Designing a helical minibinder against a CsoR repressor

How does a small protein grip a surface where greasy and polar side chains sit side by side? The site considered here is built from helices that display leucine, isoleucine and valine among lysines, amides and an aspartate. Covering hydrocarbon is generally favorable, but a polar group that loses its water needs a new partner, and a binder has to manage both at once. The target is a CsoR family transcriptional regulator, a copper-sensing repressor, from Entomoplasmatales.

The target sequence, which may be a single domain of the protein, is: MKSTVRSEETKKTYQQHLNRIRGQIDGVINQITSDQYCVDIINQISAIRGSLLSVSKKLVNEHIQGCVINDQSDKQDTLKEISDLIDRISK

The starting binder has 64 residues and three helices, with the sequence: SPRERARRRRAERALREFSRLFNELSDANRAGDRRAAARARRALQRFFEDIEFEDFADMLRLAV

The predicted pose of the binder on its target:
Amino acid sequence: MKSTVRSEETKKTYQQHLNRIRGQIDGVINQITSDQYCVDIINQISAIRGSLLSVSKKLVNEHIQGCVINDQSDKQDTLKEISDLIDRISK
Amino acid sequence: SPRERARRRRAERALREFSRLFNELSDANRAGDRRAAARARRALQRFFEDIEFEDFADMLRLAV
């Protein structure tokens, strides 16, 4: 089972970001139950998607930098792994 | 089409900048140059913060 070790400070940063996203999702639930205008709801959903992609970019950057610092794989192997991942989640 | 060409050009520019930053970090790390490595890590962080996700995905497709 593969893992990534992170400092407590780094974990807290991801938690804060994801907690904000959770709050945004709660907001969408309230918009639905309050019969708010669908365009406003869709805009909020788009914002949530952007926030999630930002977390994904941070994770990718962290992984790339870790691979370079540990000298565990060459640039091409790392880029291929990430490219394959992004292709899977973008489909 | 003009839109497709513009998108490819953005991905190509991103690939050049990413490759430069990747090499800077790799070179600094191998040299044991902590200040240069820190500068390269910050520059990579800014690069990822600034790039749109679709452009990043396109850049990766060009690289492989």
């Amino acid at each position: 089972m593969k893992s990534t070790v992170r400092s407590e400070e780094t974990k807290k940063t991801y938690q804060q970001h994801l907690n904000r996203i959770r709050g945004q999702i709660d907001g969408v639930i309230n918009q639905i139950t309050s019969d708010q205008y669908c365009v406003d709801i869709i805009n909020q959903i788009s914002a949530i998607r952007g926030s999630l992609l930002s977390v994904s970019k941070k994770l990718v950057n962290e992984h790339i930098q870790g691979c370079v610092i540990n000298d565990q794989s060459d640039k091409q192997d790392t880029l291929k792994e990430i490219s394959d991942l992004i292709d899977r989640i973008s489909k | 089409s003009p839109r497709e060409r513009a998108r490819r050009r953005r991905a190509e520019r991103a690939l050049r900048e990413f490759s430069r930053l990747f090499n800077e970090l790799s070179d600094a790390n191998r040299a044991g140059d902590r200040r240069a490595a820190a500068r390269a890590r910050r520059a990579l962080q800014r690069f990822f913060e600034d790039i749109e996700f679709e452009d990043f995905a396109d850049m990766l497709r060009l690289a492989v």

All structures and binding effects described here are computed, and none is measured. Each step makes one edit to the running best, initially the starting binder, and is judged against it.

1. What does F56Y, which adds a hydroxyl to a ring in the binder's third helix, do to the design? It gives a poorer predicted binder, and the running best is unchanged. The binder's F56 lies against the target's V60, I82 and I86, all hydrocarbon side chains. The tyrosine variant cannot be placed reliably on the target, so its contacts are unknown. One plausible reading is that a hydroxyl gives up water in this patch and finds no partner in return.

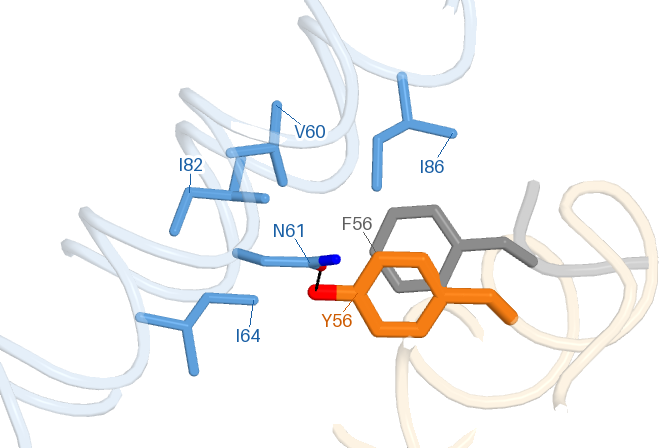
F56Y is shown near the target's V60, I82 and I86, with the old side chain gray, the new one orange and target residues blue. Throughout, dashed lines are the polar contacts of just the one model drawn; the description keeps to bonds found in a majority of the models.

2. How does the design respond to L25V in its first helix? The edit is expected to reduce affinity and is left behind. The binder's L25 rests on the target's Q65 and V68, while the valine version yields no trustworthy arrangement of the two proteins. Valine is shorter than leucine and branches next to the backbone, which helices tolerate less well, so either reach or helix stability may suffer.

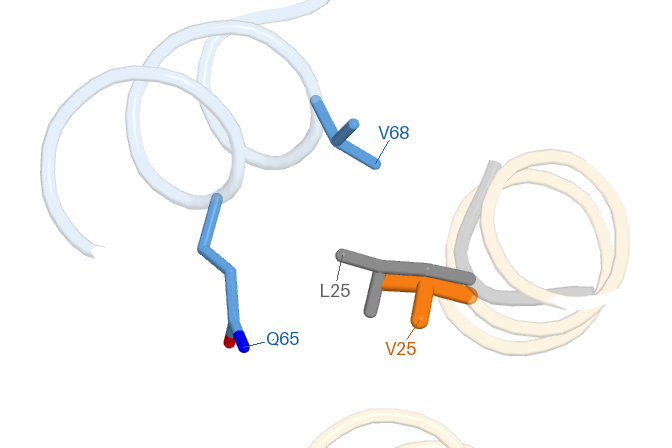
L25V is shown with the target's Q65 and V68.

3. What about a larger side chain at the end of the third helix, with A63L? This variant is a poorer predicted binder, so alanine stays. The binder's A63 hydrogen bonds to the target's Q76 through its backbone, an interaction that needs no long side chain. With leucine, the position of the binder is uncertain. The extra bulk might hinder a close approach, but no contacts are available to confirm that.

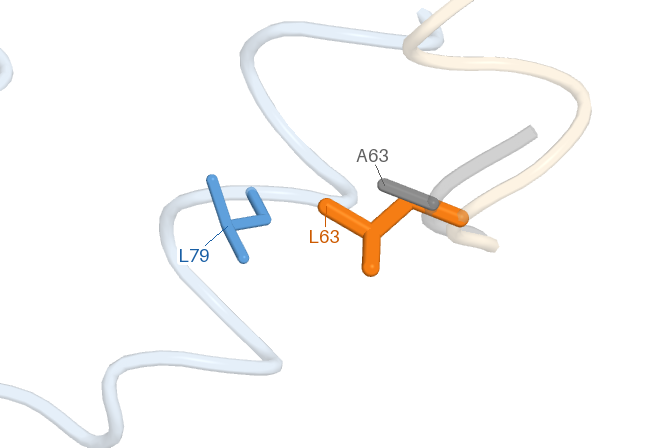
A63L appears beside the target's L79.

4. What follows when F48L trades a ring for a branched chain in the second helix? Predicted affinity falls, and the edit is dropped. The binder's F48 spreads across the target's V60, N61 and I64, and its backbone hydrogen bonds to the target's K57. No dependable complex emerges for the leucine variant. Since both residues are hydrophobic, the likely difference is shape, with a broad, flat ring covering surface that leucine cannot.

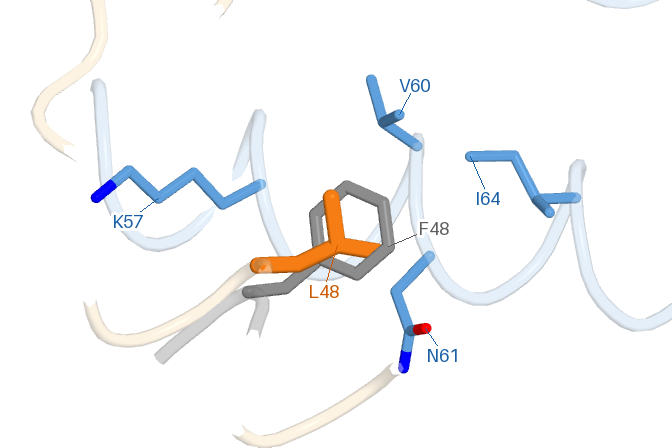
F48L is drawn among the target's K57, V60, N61 and I64.

5. How does the same exchange fare at the start of the third helix, as F53L? It is also expected to reduce affinity, leaving the starting binder as the running best. The binder's F53 nestles against the target's L53, K57 and I86. Lysine belongs in that company because its charge sits at the end of a hydrocarbon chain. How the edited binder would sit is unresolved, so lost coverage of this patch is only a reasonable guess.

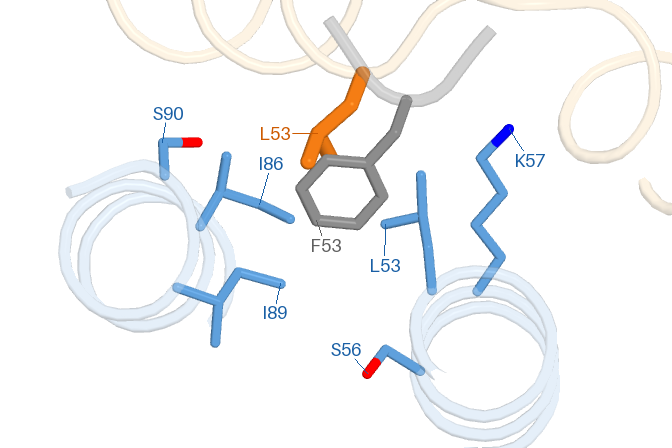
F53L is shown with target residues including L53, K57, I86 and I89.

6. What happens when Q45D puts a shorter, charged side chain in the second helix? The result is a far better predicted binder, and it becomes the running best. The binder's Q45 only grazes the target's N61 and Q65, whereas D45 hydrogen bonds to both. A carboxylate is a good acceptor for amide NH groups, and a short side chain has little flexibility to lose on binding. Elsewhere, the binder's F48 gains packing against the target's K57, and its F53 reaches the target's I89. The new polar anchor may therefore seat the neighboring rings more closely as well.

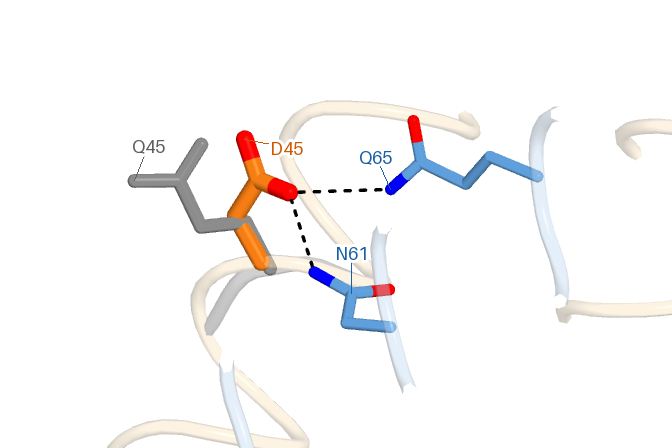
Q45D is shown with the target's N61 and Q65.

7. With D45 in place, what is the effect of R41Y, one turn earlier on that helix? It is expected to reduce affinity greatly, and arginine is retained. The binder's R41 leans on the target's Q65. Y41 keeps that contact and adds a backbone hydrogen bond to the same residue, while the binder's F48 loses its packing against the target's K57. These changes hardly explain so large a drop, though a rigid ring might shift the helix. Gaining a hydrogen bond does not guarantee a better design.

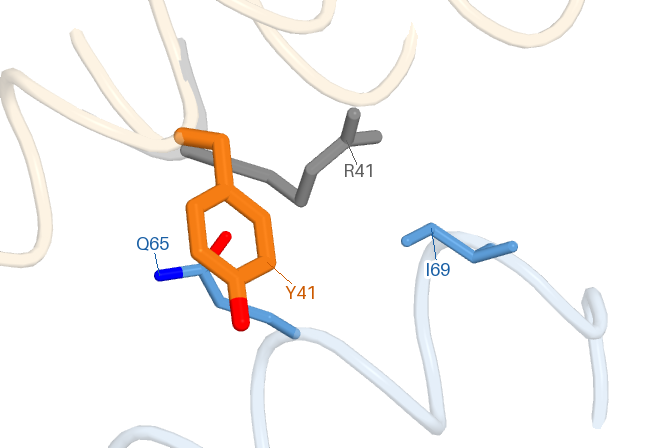
R41Y appears with the target's Q65 and I69.

8. How does L25V behave now that the binder carries D45? Again it makes a poorer predicted binder and is not kept. This time the contacts can be compared: leucine touches the target's Q65 and V68, but valine reaches only V68. The binder's F53 also parts from the target's I89. This supports the idea that leucine's length matters here, without excluding a cost to the helix.

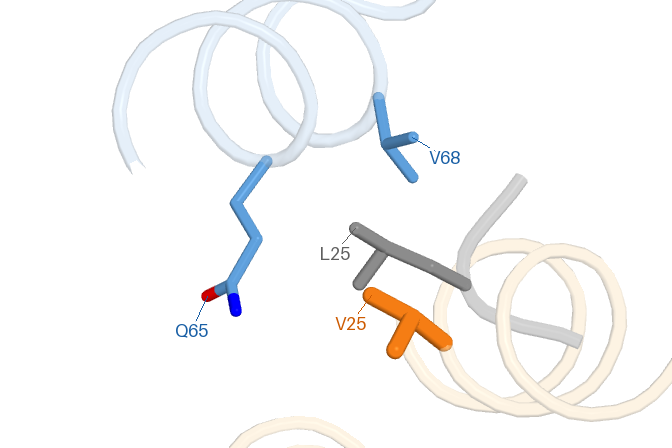
L25V is drawn next to the target's Q65 and V68.

9. What comes of S19N, a swap between small polar residues in the first helix? It is expected to enhance affinity, and it joins Q45D in the running best. In the preceding design, the binder's S19 scarcely meets the target's K75, while N19 forms a hydrogen bond with it. Asparagine extends farther than serine, which probably brings its carbonyl oxygen within easier reach of the lysine's amino group. The gain comes even though the binder's F53 loses contact with the target's I89.

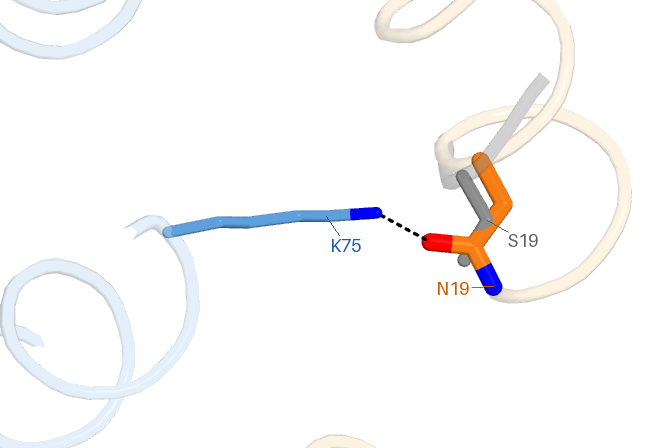
S19N is shown beside the target's K75.

10. Back in the third helix, where does F56L leave the design? It produces a better predicted binder, so the running best now carries S19N/Q45D/F56L. Before this edit, the binder's F56 lies against only V60 of the target. L56 merely brushes the target's K57, and the backbone of the binder's E49 gains a hydrogen bond to that lysine. Leucine's own contacts do not explain the improvement. Perhaps less bulk lets the neighboring backbone settle, which would also fit the poorer result with the larger tyrosine.

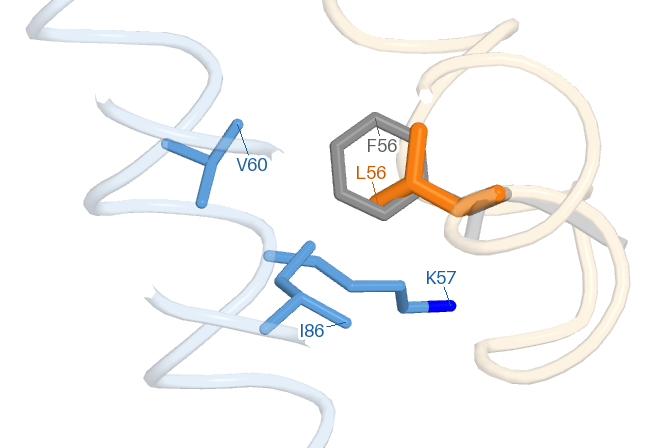
F56L is drawn with the target's K57, V60 and I86.

11. What if L44S places a small hydroxyl side chain in the second helix? The variant is a poorer predicted binder, and leucine remains. The binder's L44 presses against the target's Q65, whereas S44 hydrogen bonds to the target's N61. The first helix changes partners too: its F22 and L25 gain contacts with the target's Q65 and I69, respectively, but its N19 and F22 let go of the target's K75, and its N29 loses a hydrogen bond to the backbone of the target's V68. Leucine's bulk may help hold the first two helices in register.

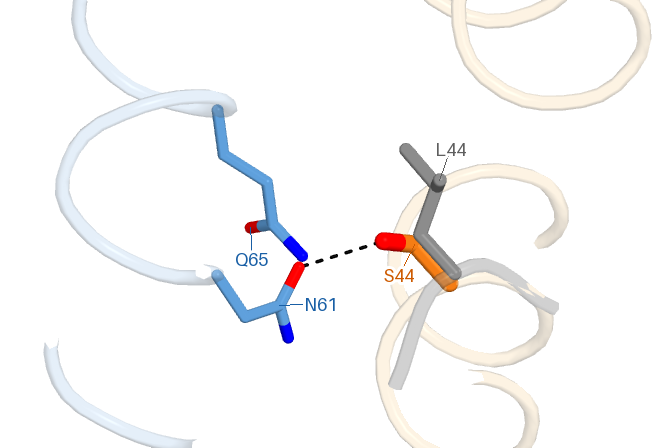
L44S appears with the target's N61 and Q65.

12. How does a long, charged side chain do in the first helix, with L25K? Affinity is expected to fall, and the running best stands. The binder's K25 hydrogen bonds to both the side chain and the backbone of the target's Q65, and its S26 and R30 bond to the target's N70. In exchange, leucine's packing disappears, the binder's F22 and N29 lose their contacts with the target's V68, and its R41 comes away from Q65. Exposed hydrogen bonds compete with water and probably cannot repay these losses. Taken with valine, this suggests a need for both reach and hydrophobic character.

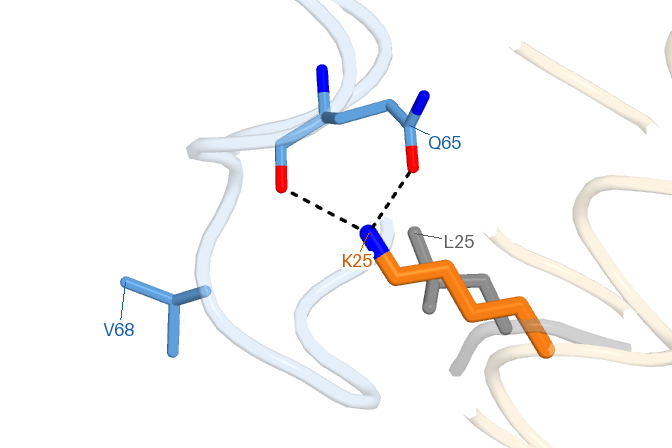
L25K is shown near the target's Q65 and V68.

13. What does F18E, replacing a ring with an acid in the first helix, mean for binding? Predicted affinity is about the same, and the edit is not carried forward. The binder's F18 covers the target's I64 and L79, while E18 instead forms a salt bridge with the target's K75. Other contacts shift in both directions: for example, the binder's F22 gains the target's C67, and its L60 loses the target's I82. The charge pair and new packing appear to offset what is given up.

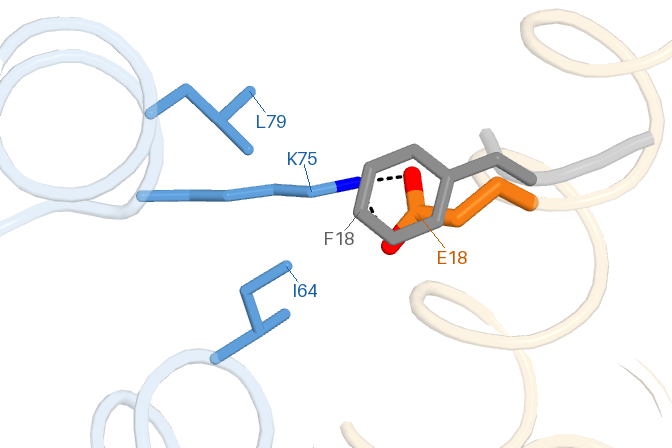
F18E is drawn with the target's I64, K75 and L79.

14. What changes when E49D shortens an acidic side chain in the second helix? The variant is neither a better nor a poorer predicted binder to any clear degree, so glutamate stays. Both residues hydrogen bond to the target's K57 through the binder's backbone. Because the edit preserves that backbone and the negative charge, the missing methylene presumably matters little.

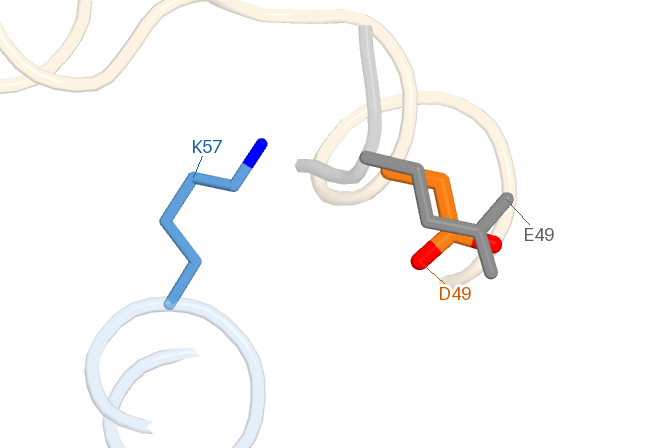
E49D appears beside the target's K57.

15. How does the second helix take F48Y, which keeps the ring and adds a hydroxyl? This is a far poorer predicted binder, and it is set aside. The binder's Y48 retains the backbone hydrogen bond to the target's K57 and still covers V60 and N61, but it loses phenylalanine's contact with the target's I64. The binder's N29 also loses its bond to the backbone of the target's V68. The hydroxyl may push the ring away from a hydrophobic seat. Since leucine also fares worse, this position seems sensitive to both shape and polarity.

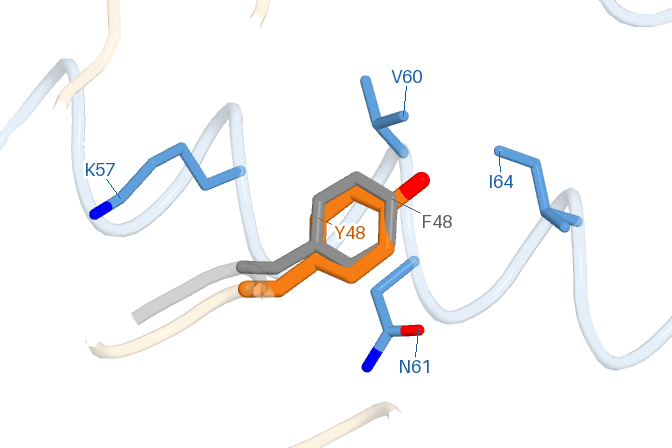
F48Y is shown among the target's K57, V60, N61 and I64.

16. And what is the effect of D45P in the same helix? It is expected to reduce affinity sharply, so aspartate is kept. The binder's P45 touches the target's N61 but cannot reproduce aspartate's hydrogen bonds to N61 and Q65. The binder's L56 gains contact with the target's I86, while its N29 releases the backbone of the target's V68. Proline also lacks the backbone NH that a helix relies on, so lost polar bonds and a distorted helix may both contribute.

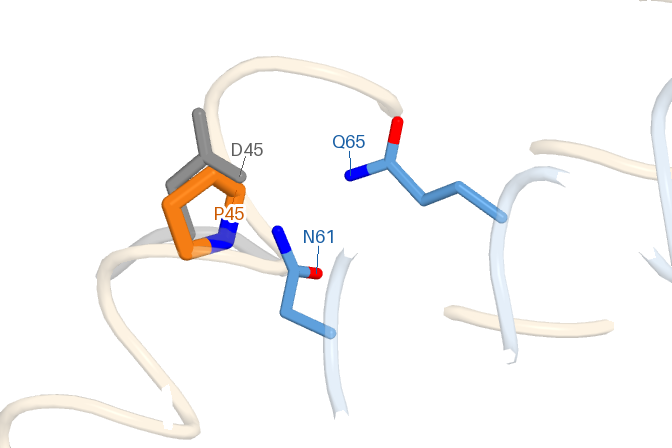
D45P is drawn with the target's N61 and Q65.

The best design of the series carries S19N/Q45D/F56L and is a far better predicted binder than the start. Its sequence is: SPRERARRRRAERALREFNRLFNELSDANRAGDRRAAARARRALDRFFEDIEFEDLADMLRLAV

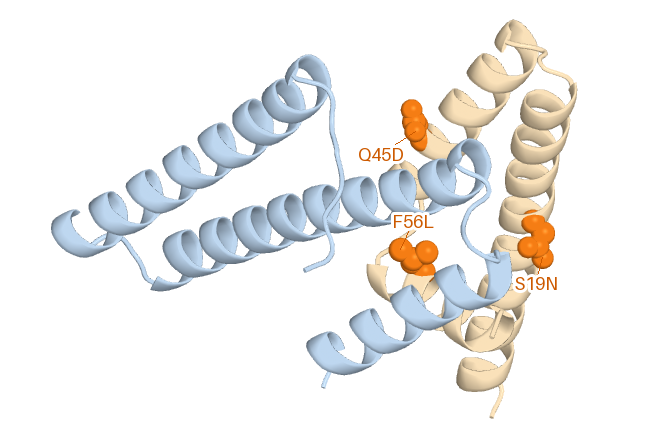
The whole final complex is shown with the target pale blue, the binder pale orange and the side chains that differ from the start as orange spheres.

So what does this target want from a binder? The predictions favor a hydrophobic face with well-placed polar partners. On the binder, that means phenylalanine at 48 for the target's V60, N61 and I64, phenylalanine at 53 for its L53, K57 and I86, and leucines at 25 and 44 with arginine at 41 around its Q65. They also favor aspartate at binder position 45 to bond with the target's N61 and Q65, asparagine at 19 to reach its K75, and leucine over an aromatic ring at 56. The binder's F22, N29, I51, L60, R61 and V64 contribute to the confidently modelled interface too, although no step edits them.

Binder positions 18 and 49 tolerate the acidic replacements tried. Elsewhere on the binder, the predictions argue against tyrosine at 41, 48 or 56, leucine at 48, 53 or 63, valine at 25 and proline at 45, and against trading the leucine packing at 25 or 44 for new hydrogen bonds.